# Reading a nanobody interface on an AadA domain

The starting design is a 115-residue nanobody, modelled with its loops and part of its framework lying against a mostly helical surface. Its target is an adenylyltransferase AadA C-terminal domain-containing protein from Actinomycetes, possibly just one domain of it.

Target: MLITMVLMGGSSVFGPAAGEVLEPVPREDLRAALLDGVPGLLGEVETDTRNVLLTFARIWSTLVTGRIWSKDEAASWALARLPVEHRAVLVRARSIYLGLEDERWDDLQDAVWEHVGYVRRQIQAVSGSGVGYSG

Starting nanobody: QVQLVESGGGLVQAGGSLRLSCAASGFTHGIYDSYWYRQAPGKEREWVAAISNSDGETEYADSVKGRFTISRDNAKNTVYLQMNSLKPEDTAVYYCYVVSIKSYWGQGTQVTVSA

Predicted complex (target, then binder):
């Protein structure tokens, strides 16, 4: 799955629009690209757990806010919004990403899948307005 | 320097009660969430209960709802699991799991429920 990066830039080199900024990717196109990546992520839950969890956080935060977040920022954003029972695996994913913990998941396999199910439902709920997607 | 000390496990007859404790020390950052997990022989470790330090939100696995209560004593920096109406199926090693800037497991305490 790929998350589409939005190029943000300003240029005053060519003329009157000092600080002119490229528009973000249109919301419909960004939403479609993010949703298209979800099945691939689901296939990697057990083989690339840390990146799957962090990427789900990035998808969810981008869909809600319209901003592109780093993995660390997206994890922090999601942790502030998750029910307590779904936070633990994302804390670990963030801690591993930051180099604070060693990678392991054999102690939390069921919790990982419960978390993914929850976030997937949140992604579906946020993307349901006018898209016509069901999954 | 960070320590989680679990206590309160043991052998109890079905229908009985136990109270587990997880005393936290050595943390330089606040504890945000505390959890109890359990692992029976030959099974995956499973979540039992959670409590959020920020708003007091609690949640329980369906298998223990109405029988178990998670609570926290902020003055003692200790998390409890009150286990009532225990069943043989509750037999497991119970683990405290604490979230701060990173996550920590306790060493586990054995709970054995005899028929």
């Amino acid at each position: 799955m790929l998350i589409t990066m939005v190029l943000m830039g300003g240029s005053s080199v060519f003329g009157p629009a000092a600080g002119e900024v490229l528009e973000p990717v249109p919301r419909e196109d960004l939403r479609a690209a993010l949703l298209d990546g979800v099945p691939g992520l689901l296939g990697e839950v057990e083989t690339d757990t840390r990146n799957v969890l962090l990427t789900f956080a990035r998808i969810w935060s981008t869909l809600v806010t319209g901003r592109i977040w780093s993995k660390d920022e997206a994890a922090s954003w999601a942790l502030a919004r998750l029910p307590v029972e779904h936070r633990a695996v994302l804390v670990r994913a963030r801690s591993i990403y930051l180099g604070l913990e060693d990678e392991r998941w054999d102690d939390l396999q069921d919790a990982v899948w419960e978390h993914v199910g929850y976030v997937r439902r949140q992604i579906q709920a946020v993307s349901g307005s006018g898209v016509g997607y069901s999954g | 320097q960070v320590q989680l000390v679990e206590s309160g496990g043991g052998l109890v007859q079905a229908g009985g009660s136990l109270r587990l404790s997880c005393a936290a020390s050595g943390f330089t950052h606040g504890i945000y969430d505390s959890y109890w997990y359990r692992q029976a022989p030959g099974k995956e470790r499973e979540w039992v209960a959670a409590i959020s330090n920020s708003d007091g939100e609690t949640e329980y696995a369906d298998s223990v709802k109405g029988r178990f209560t998670i609570s926290r004593d902020n003055a003692k920096n200790t998390v409890y699991l009150q286990m009532n109406s225990l069943k043989p199926e509750d037999t497991a090693v119970y683990y405290c799991y604490v979230v701060s800037i990173k996550s920590y497991w306790g060493q586990g305490t054995q709970v054995t429920v005899s028929a």

Numbering runs sequentially along each chain, not by an antibody scheme. Every structure and change in binding described here is predicted, not measured.

The nanobody's CDR1 and CDR2 gather around the target's Val84, Glu85 and Arg87. CDR3 runs past the target's Ala88, Val91 and Ser95 to Leu100 and Glu101, while the framework meets Asp107 and Leu108. Each candidate edits the template, meaning the best design so far. Edited residues always belong to the nanobody.

## The contacts with Val84 and Glu101

Q: Tyr35 in CDR1 packs against the target's Val84 and Ala88 and hydrogen-bonds to Val84's backbone. Does Tyr35→Ile damage the interface?

A: Yes, predicted binding suffers, and no reliable pose emerges. Isoleucine is hydrophobic, but it probably cannot replace tyrosine's reach or hydrogen bond.

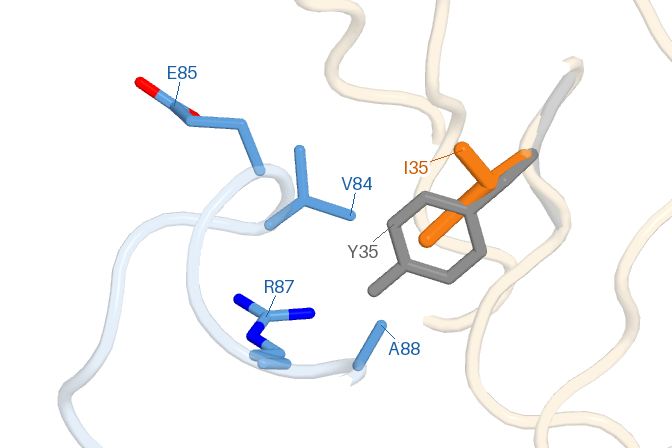
Tyr35→Ile is laid onto the earlier pose, with the old side chain gray, the new one orange, and the target's Val84, Glu85, Arg87 and Ala88 blue. The close-ups each come from a single predicted structure, whose polar contacts are dashed; the text goes by what most predictions agree on, which may be fewer bonds.

Q: Lys102 in CDR3 lies against the target's Leu100 and Glu101, hydrogen-bonding to Leu100's backbone. Would the nanobody bind better or worse after Lys102→Val?

A: Worse, the prediction says, with no dependable pose. Valine is short and uncharged, so it likely loses both the hydrogen bond and any attraction to Glu101.

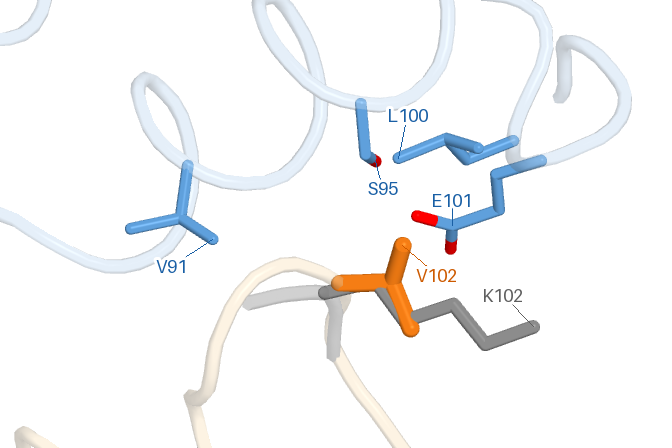
Lys102→Val is shown with the target's Val91, Ser95, Leu100 and Glu101.

Q: Asp33 in CDR1 touches the target's Val84 and forms a salt bridge with Arg87. Does Asp33→His improve complementarity?

A: No, modelled binding worsens and the pose is uncertain. Histidine lacks the negative charge that presumably suits Arg87.

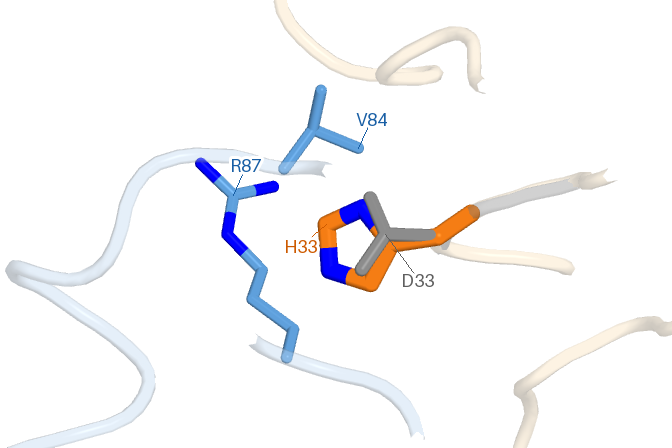
Asp33→His is laid onto the earlier pose beside the target's Val84 and Arg87.

Q: Back at Tyr35, with its contacts to the target's Val84 and Ala88, what is the verdict on Tyr35→Arg?

A: Detrimental, by prediction, and without a trustworthy pose. Arginine can donate hydrogen bonds, but a flexible, charged chain seems a poor substitute for tyrosine against these small hydrophobic residues.

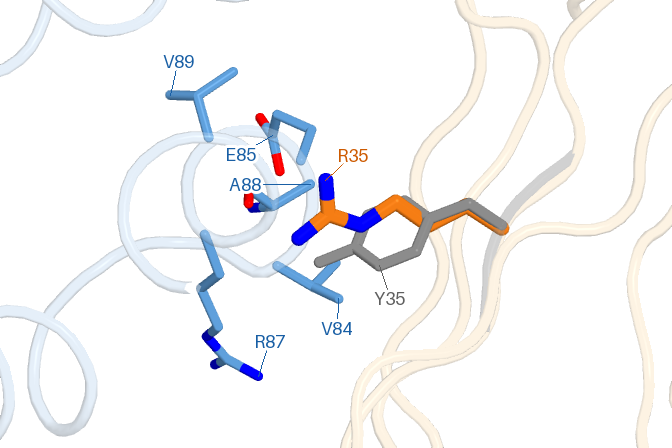
Tyr35→Arg is laid onto the earlier pose near the target's Val84, Arg87 and Ala88.

## Around Glu85 and Arg87

Q: Glu59 in CDR2 rests against the target's Glu85, which carries the same charge. Does Glu59→Arg harm the interface?

A: No, predicted binding improves greatly, and this candidate becomes the template. Arg59 forms a salt bridge with Glu85 and packs against both it and Val84. Turning repulsion into attraction is the likely reason. Elsewhere, the nanobody's Tyr97 gains a hydrogen bond to the target's Arg92, and its Val99 now contacts Ala88.

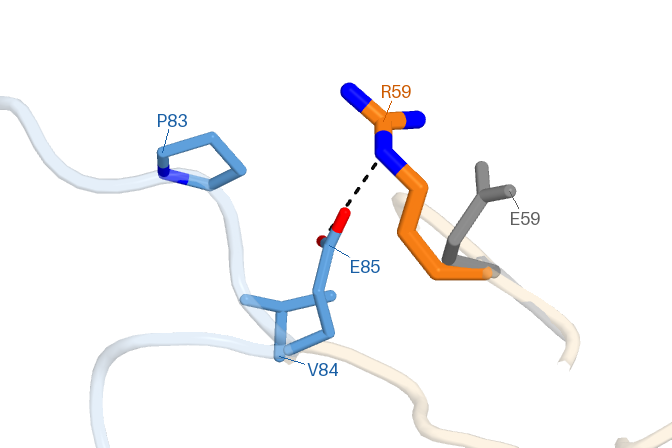
Glu59→Arg is shown with the target's Pro83, Val84 and Glu85.

Q: Ala50 and Ser52 in CDR2 both touch the target's Val84, and Ser52 hydrogen-bonds to Arg87 in this template. Is binding better or worse after Ala50→Val/Ser52→His?

A: Far worse in the model, with no convincing pose. Both side chains grow and may crowd Val84, though neither edit can be blamed individually.

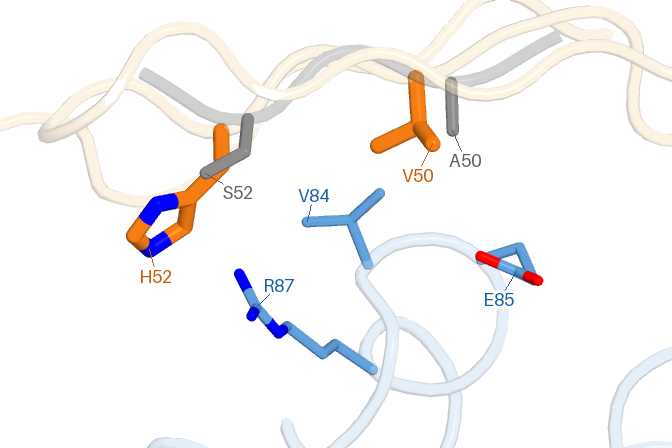
Ala50→Val/Ser52→His is shown with the target's Val84, Glu85 and Arg87.

Q: Asp33 pairs with the target's Arg87, while Ile101 in CDR3 now only grazes Val91, Ser95 and Leu100. Does Asp33→Thr/Ile101→Val improve the fit?

A: No, predicted binding worsens, and the nanobody adopts a different pose. Thr33 hydrogen-bonds to the target's Thr47 and Asp48, while Val101 packs against Gln109 and bonds to it through its own backbone. Losing the salt bridge may release the original pose, but the edits are not separated.

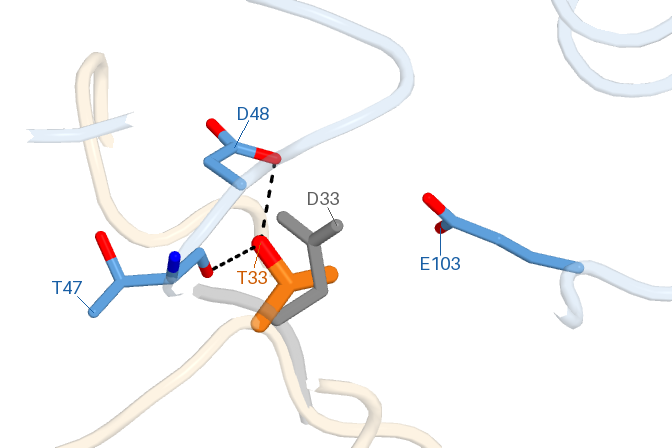
Asp33→Thr is shown near the target's Thr47, Asp48 and Glu103, with the old binder laid onto the new pose.

Q: Tyr35 still packs on the target's Val84 and Ala88 and bonds to Val84's backbone. Verdict on Tyr35→Phe?

A: Strongly detrimental, as computed, with no reliable pose. Only the hydroxyl is removed, so its hydrogen bond probably matters greatly. Together with isoleucine and arginine, this suggests the site needs a hydroxyl held in place by a ring.

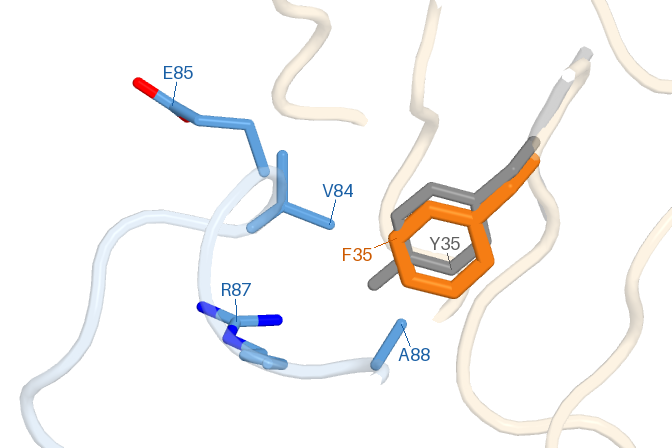
Tyr35→Phe is shown with the target's Val84, Glu85, Arg87 and Ala88.

## CDR3 and the other loops

Q: Ser100 in CDR3 only brushes the target's Val91. Does Ser100→Val damage the interface?

A: Yes, predicted binding suffers badly and the pose becomes uncertain. So faint a contact does not explain this. A branched, nonpolar side chain might disturb the loop's shape.

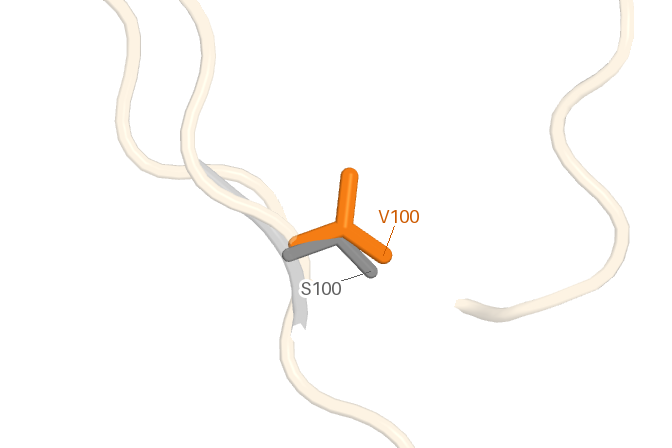
Ser100→Val is laid onto the earlier pose, with no target residue near enough to draw.

Q: Glu57 in CDR2 touches the target's Val84 and forms a salt bridge with Arg87, though it also lies near the like-charged Glu85. Ile101 makes only glancing contacts. Better or worse after Glu57→Ser/Ile101→Tyr?

A: Much worse, the model suggests, with no settled pose. The lost salt bridge, the bulky tyrosine or both could be responsible.

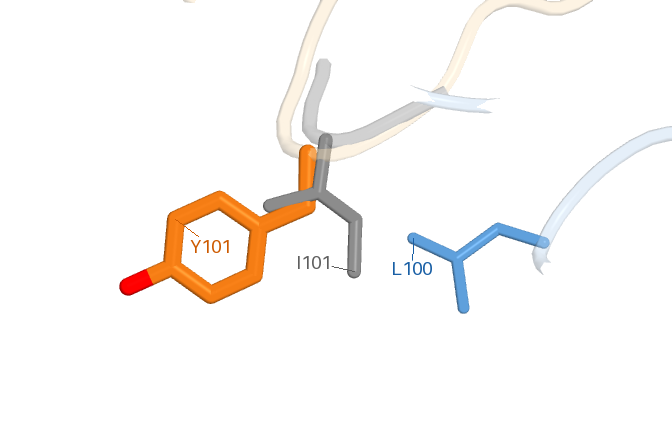
Ile101→Tyr is shown beside the target's Leu100.

Q: Starting from those same contacts, does Glu57→Ser/Ile101→Ser improve complementarity?

A: No, predicted binding falls sharply. Ser57 scarcely reaches the target's Val84 and has no salt bridge to Arg87. Ser101's backbone hydrogen-bonds to the target's Ser95, and the nanobody's Val99 loses contact with Ala88. Suspicion falls on Glu57→Ser, which both candidates share, but it is never tried alone.

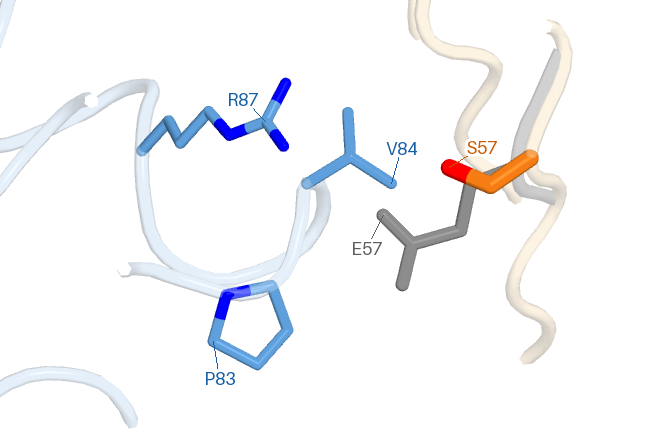
Glu57→Ser is shown with the target's Pro83, Val84 and Arg87.

Q: Ile51 in CDR2 skims the target's Val84, while Tyr97 in CDR3 packs on Ala88 and hydrogen-bonds to Arg92. Verdict on Ile51→Trp/Tyr97→Ile?

A: Detrimental in the prediction. Trp51 stays peripheral and Ile97 makes no lasting contact. The nanobody's Tyr37 loses the target's Leu108, and its Glu57 loses Val84 and Arg87. Its Gln39 gains a hydrogen bond to the target's Asp107, but its Glu44 also nears that like charge. The losses apparently outweigh the gain.

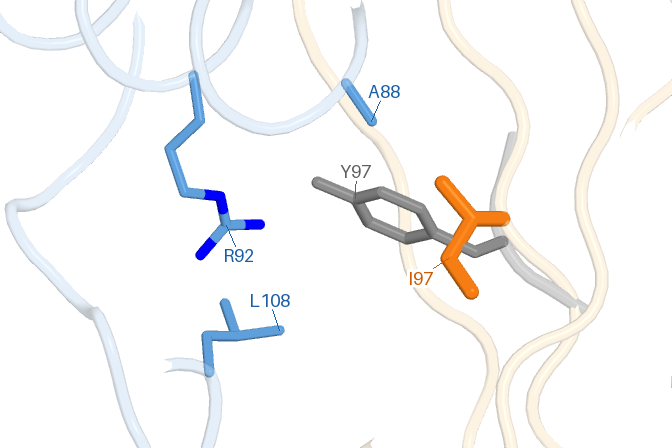
Tyr97→Ile is shown with the target's Ala88, Arg92 and Leu108.

Q: Asp33 contacts the target's Val84 and Arg87, and Ile101 sits loosely by Val91, Ser95 and Leu100. Does Asp33→Trp/Ile101→Met hurt the interface?

A: Yes, modelled binding suffers heavily, with no credible pose. Tryptophan removes the negative charge and adds bulk, a plausible cause, although methionine may contribute.

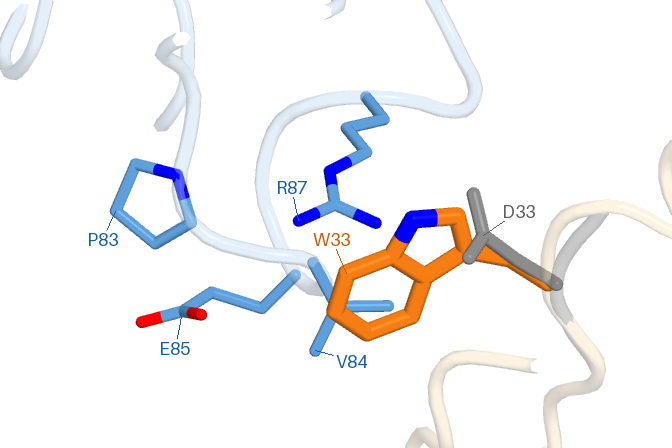
Asp33→Trp is laid onto the earlier pose near the target's Val84, Glu85 and Arg87.

## The rim and centre of the site

Q: Ser54 in CDR2 has no lasting contact with the target, and Ser100 just brushes its Val91. Is binding better or worse after Ser54→Arg/Ser100→Asn?

A: Better, by prediction, and this becomes the template. Arg54 hydrogen-bonds to the backbone of the target's Leu79 and Ala80 and packs against Arg87 despite their like charges. Asn100 still hardly touches Val91. Arginine's reach to backbone carbonyls is an appealing explanation, but the gain belongs to the pair of edits.

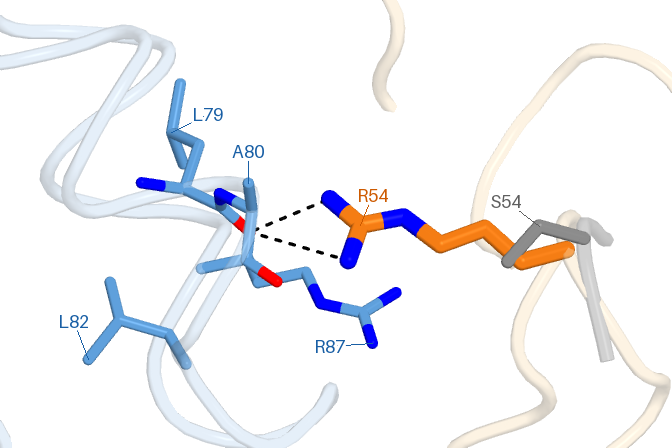
Ser54→Arg is shown with the target's Leu79, Ala80, Leu82 and Arg87.

Q: Ser103 in CDR3 hydrogen-bonds to the target's Glu101 through both backbone and side chain. Does Ser103→Gly improve the fit?

A: Yes, predicted binding improves, and the edit joins the template. Gly103 only grazes Glu101, and the nanobody's Val99 loses its packing on the target's Ala88, so contacts do not explain the gain. Glycine may let the loop adopt a less strained shape.

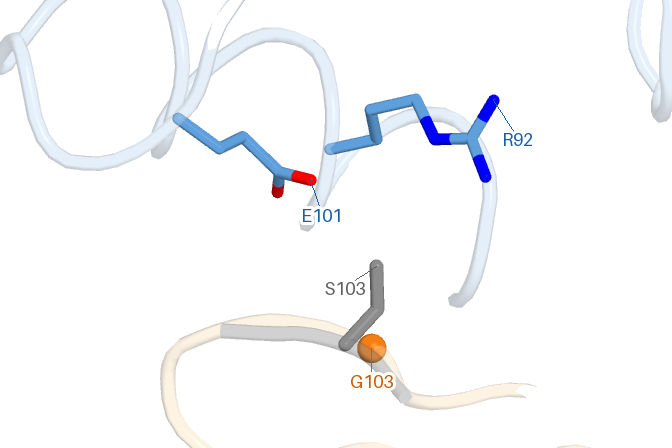
Ser103→Gly is shown with the target's Arg92 and Glu101.

Q: Asp33 still touches the target's Val84 and pairs with Arg87. Verdict on Asp33→Lys?

A: Severely detrimental in the model, with no dependable pose. Lysine would bring a positive charge up to Arg87. Every replacement tried here removes the acid and fares worse, which points to the salt bridge.

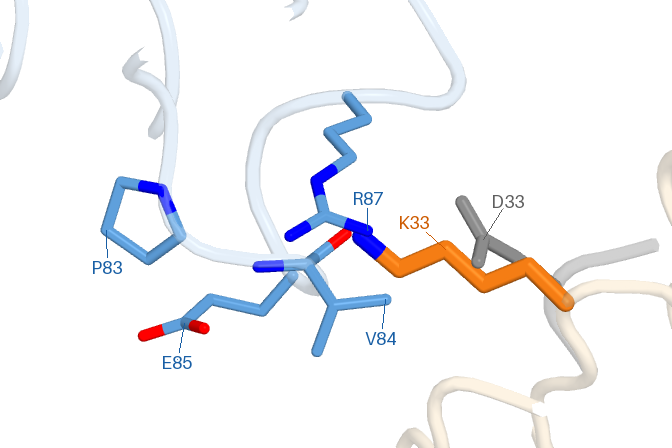
Asp33→Lys is laid onto the earlier pose near the target's Val84, Glu85 and Arg87.

Q: Val99 in CDR3 packs against the target's Val91. Does Val99→Asp damage the interface?

A: Yes, binding is expected to suffer. Asp99 still touches Val91, but the nanobody's Tyr97 loses its hydrogen bond to the target's Arg92. Placing a charge against a hydrophobic side chain is probably costly.

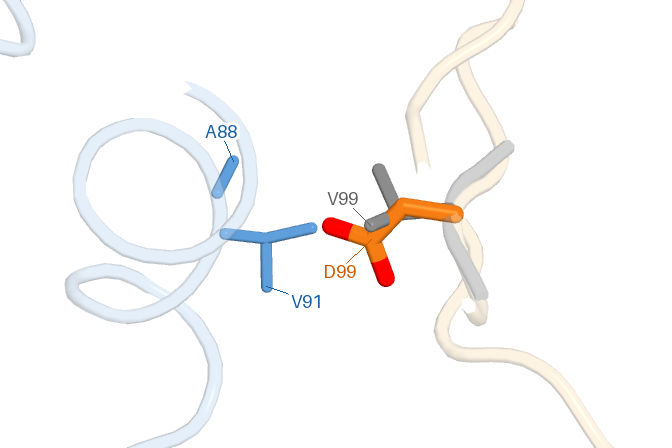
Val99→Asp is shown with the target's Ala88 and Val91.

Q: Tyr97 hydrogen-bonds to the target's Arg92 in this template. Better or worse after Tyr97→Ile alone?

A: Worse, as predicted here. Ile97 makes no lasting contact, and the framework's contacts shift. Tyr37 loses the target's Leu108 and Trp105 loses Asp107, while the nanobody's Gln39 and like-charged Glu44 meet Asp107 instead. Tyrosine seems to help seat this whole face, and its loss could account for the earlier result with Ile51→Trp.

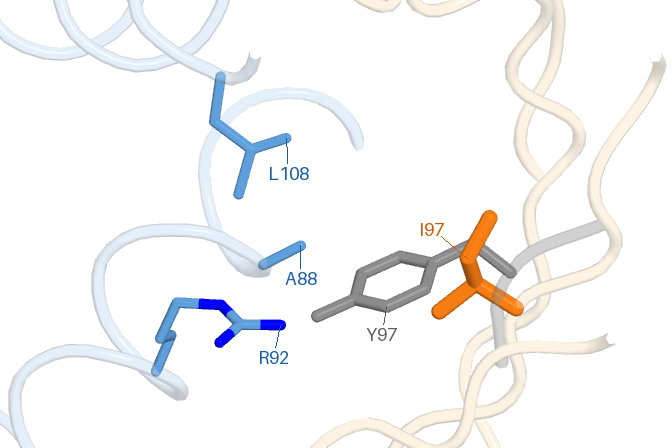
Tyr97→Ile is shown with the target's Ala88, Arg92 and Leu108.

## What the target wants

The best design carries Ser54→Arg/Glu59→Arg/Ser100→Asn/Ser103→Gly. It is predicted to bind far better than the start, with a confidently modelled interface.

Final nanobody: QVQLVESGGGLVQAGGSLRLSCAASGFTHGIYDSYWYRQAPGKEREWVAAISNRDGETRYADSVKGRFTISRDNAKNTVYLQMNSLKPEDTAVYYCYVVNIKGYWGQGTQVTVSA

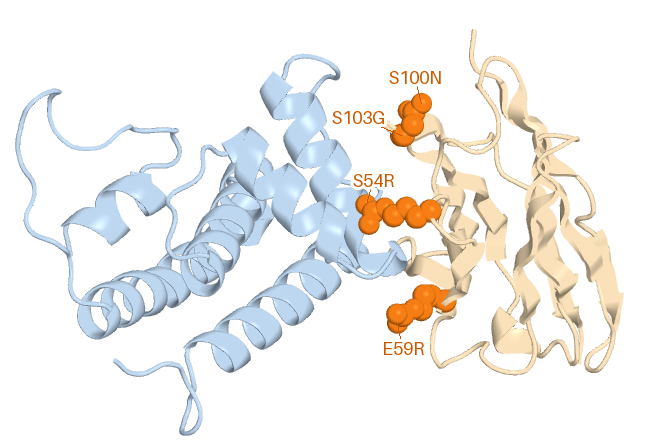
The final complex shows the target in pale blue and the nanobody in pale orange, with changed side chains as orange spheres.

The predictions favor a close fit around the target's Val84, with opposite charges facing its neighbours. On the nanobody, that means tyrosine at 35 for the backbone hydrogen bond, probably small residues at 50 and 52, and arginine at 59 for the target's Glu85. Aspartate at 33 pairs with the target's Arg87, and glutamate at 57 is likely worth keeping too.

Along CDR3, they favor tyrosine at 97 for the target's Arg92, hydrophobic valine at 99 for Val91, lysine at 102 for Leu100 and Glu101, and glycine at 103. Arginine at 54 and asparagine at 100 are favored as a pair. The framework's Tyr37 and Trp105, never edited, cover the target's Leu108.

The predictions argue against an acid facing the target's Glu85, a charge against its Val91 and added bulk around its Val84. On the nanobody, they disfavor valine at 100, removing the acid at 33, and giving up either tyrosine at 35 or 97.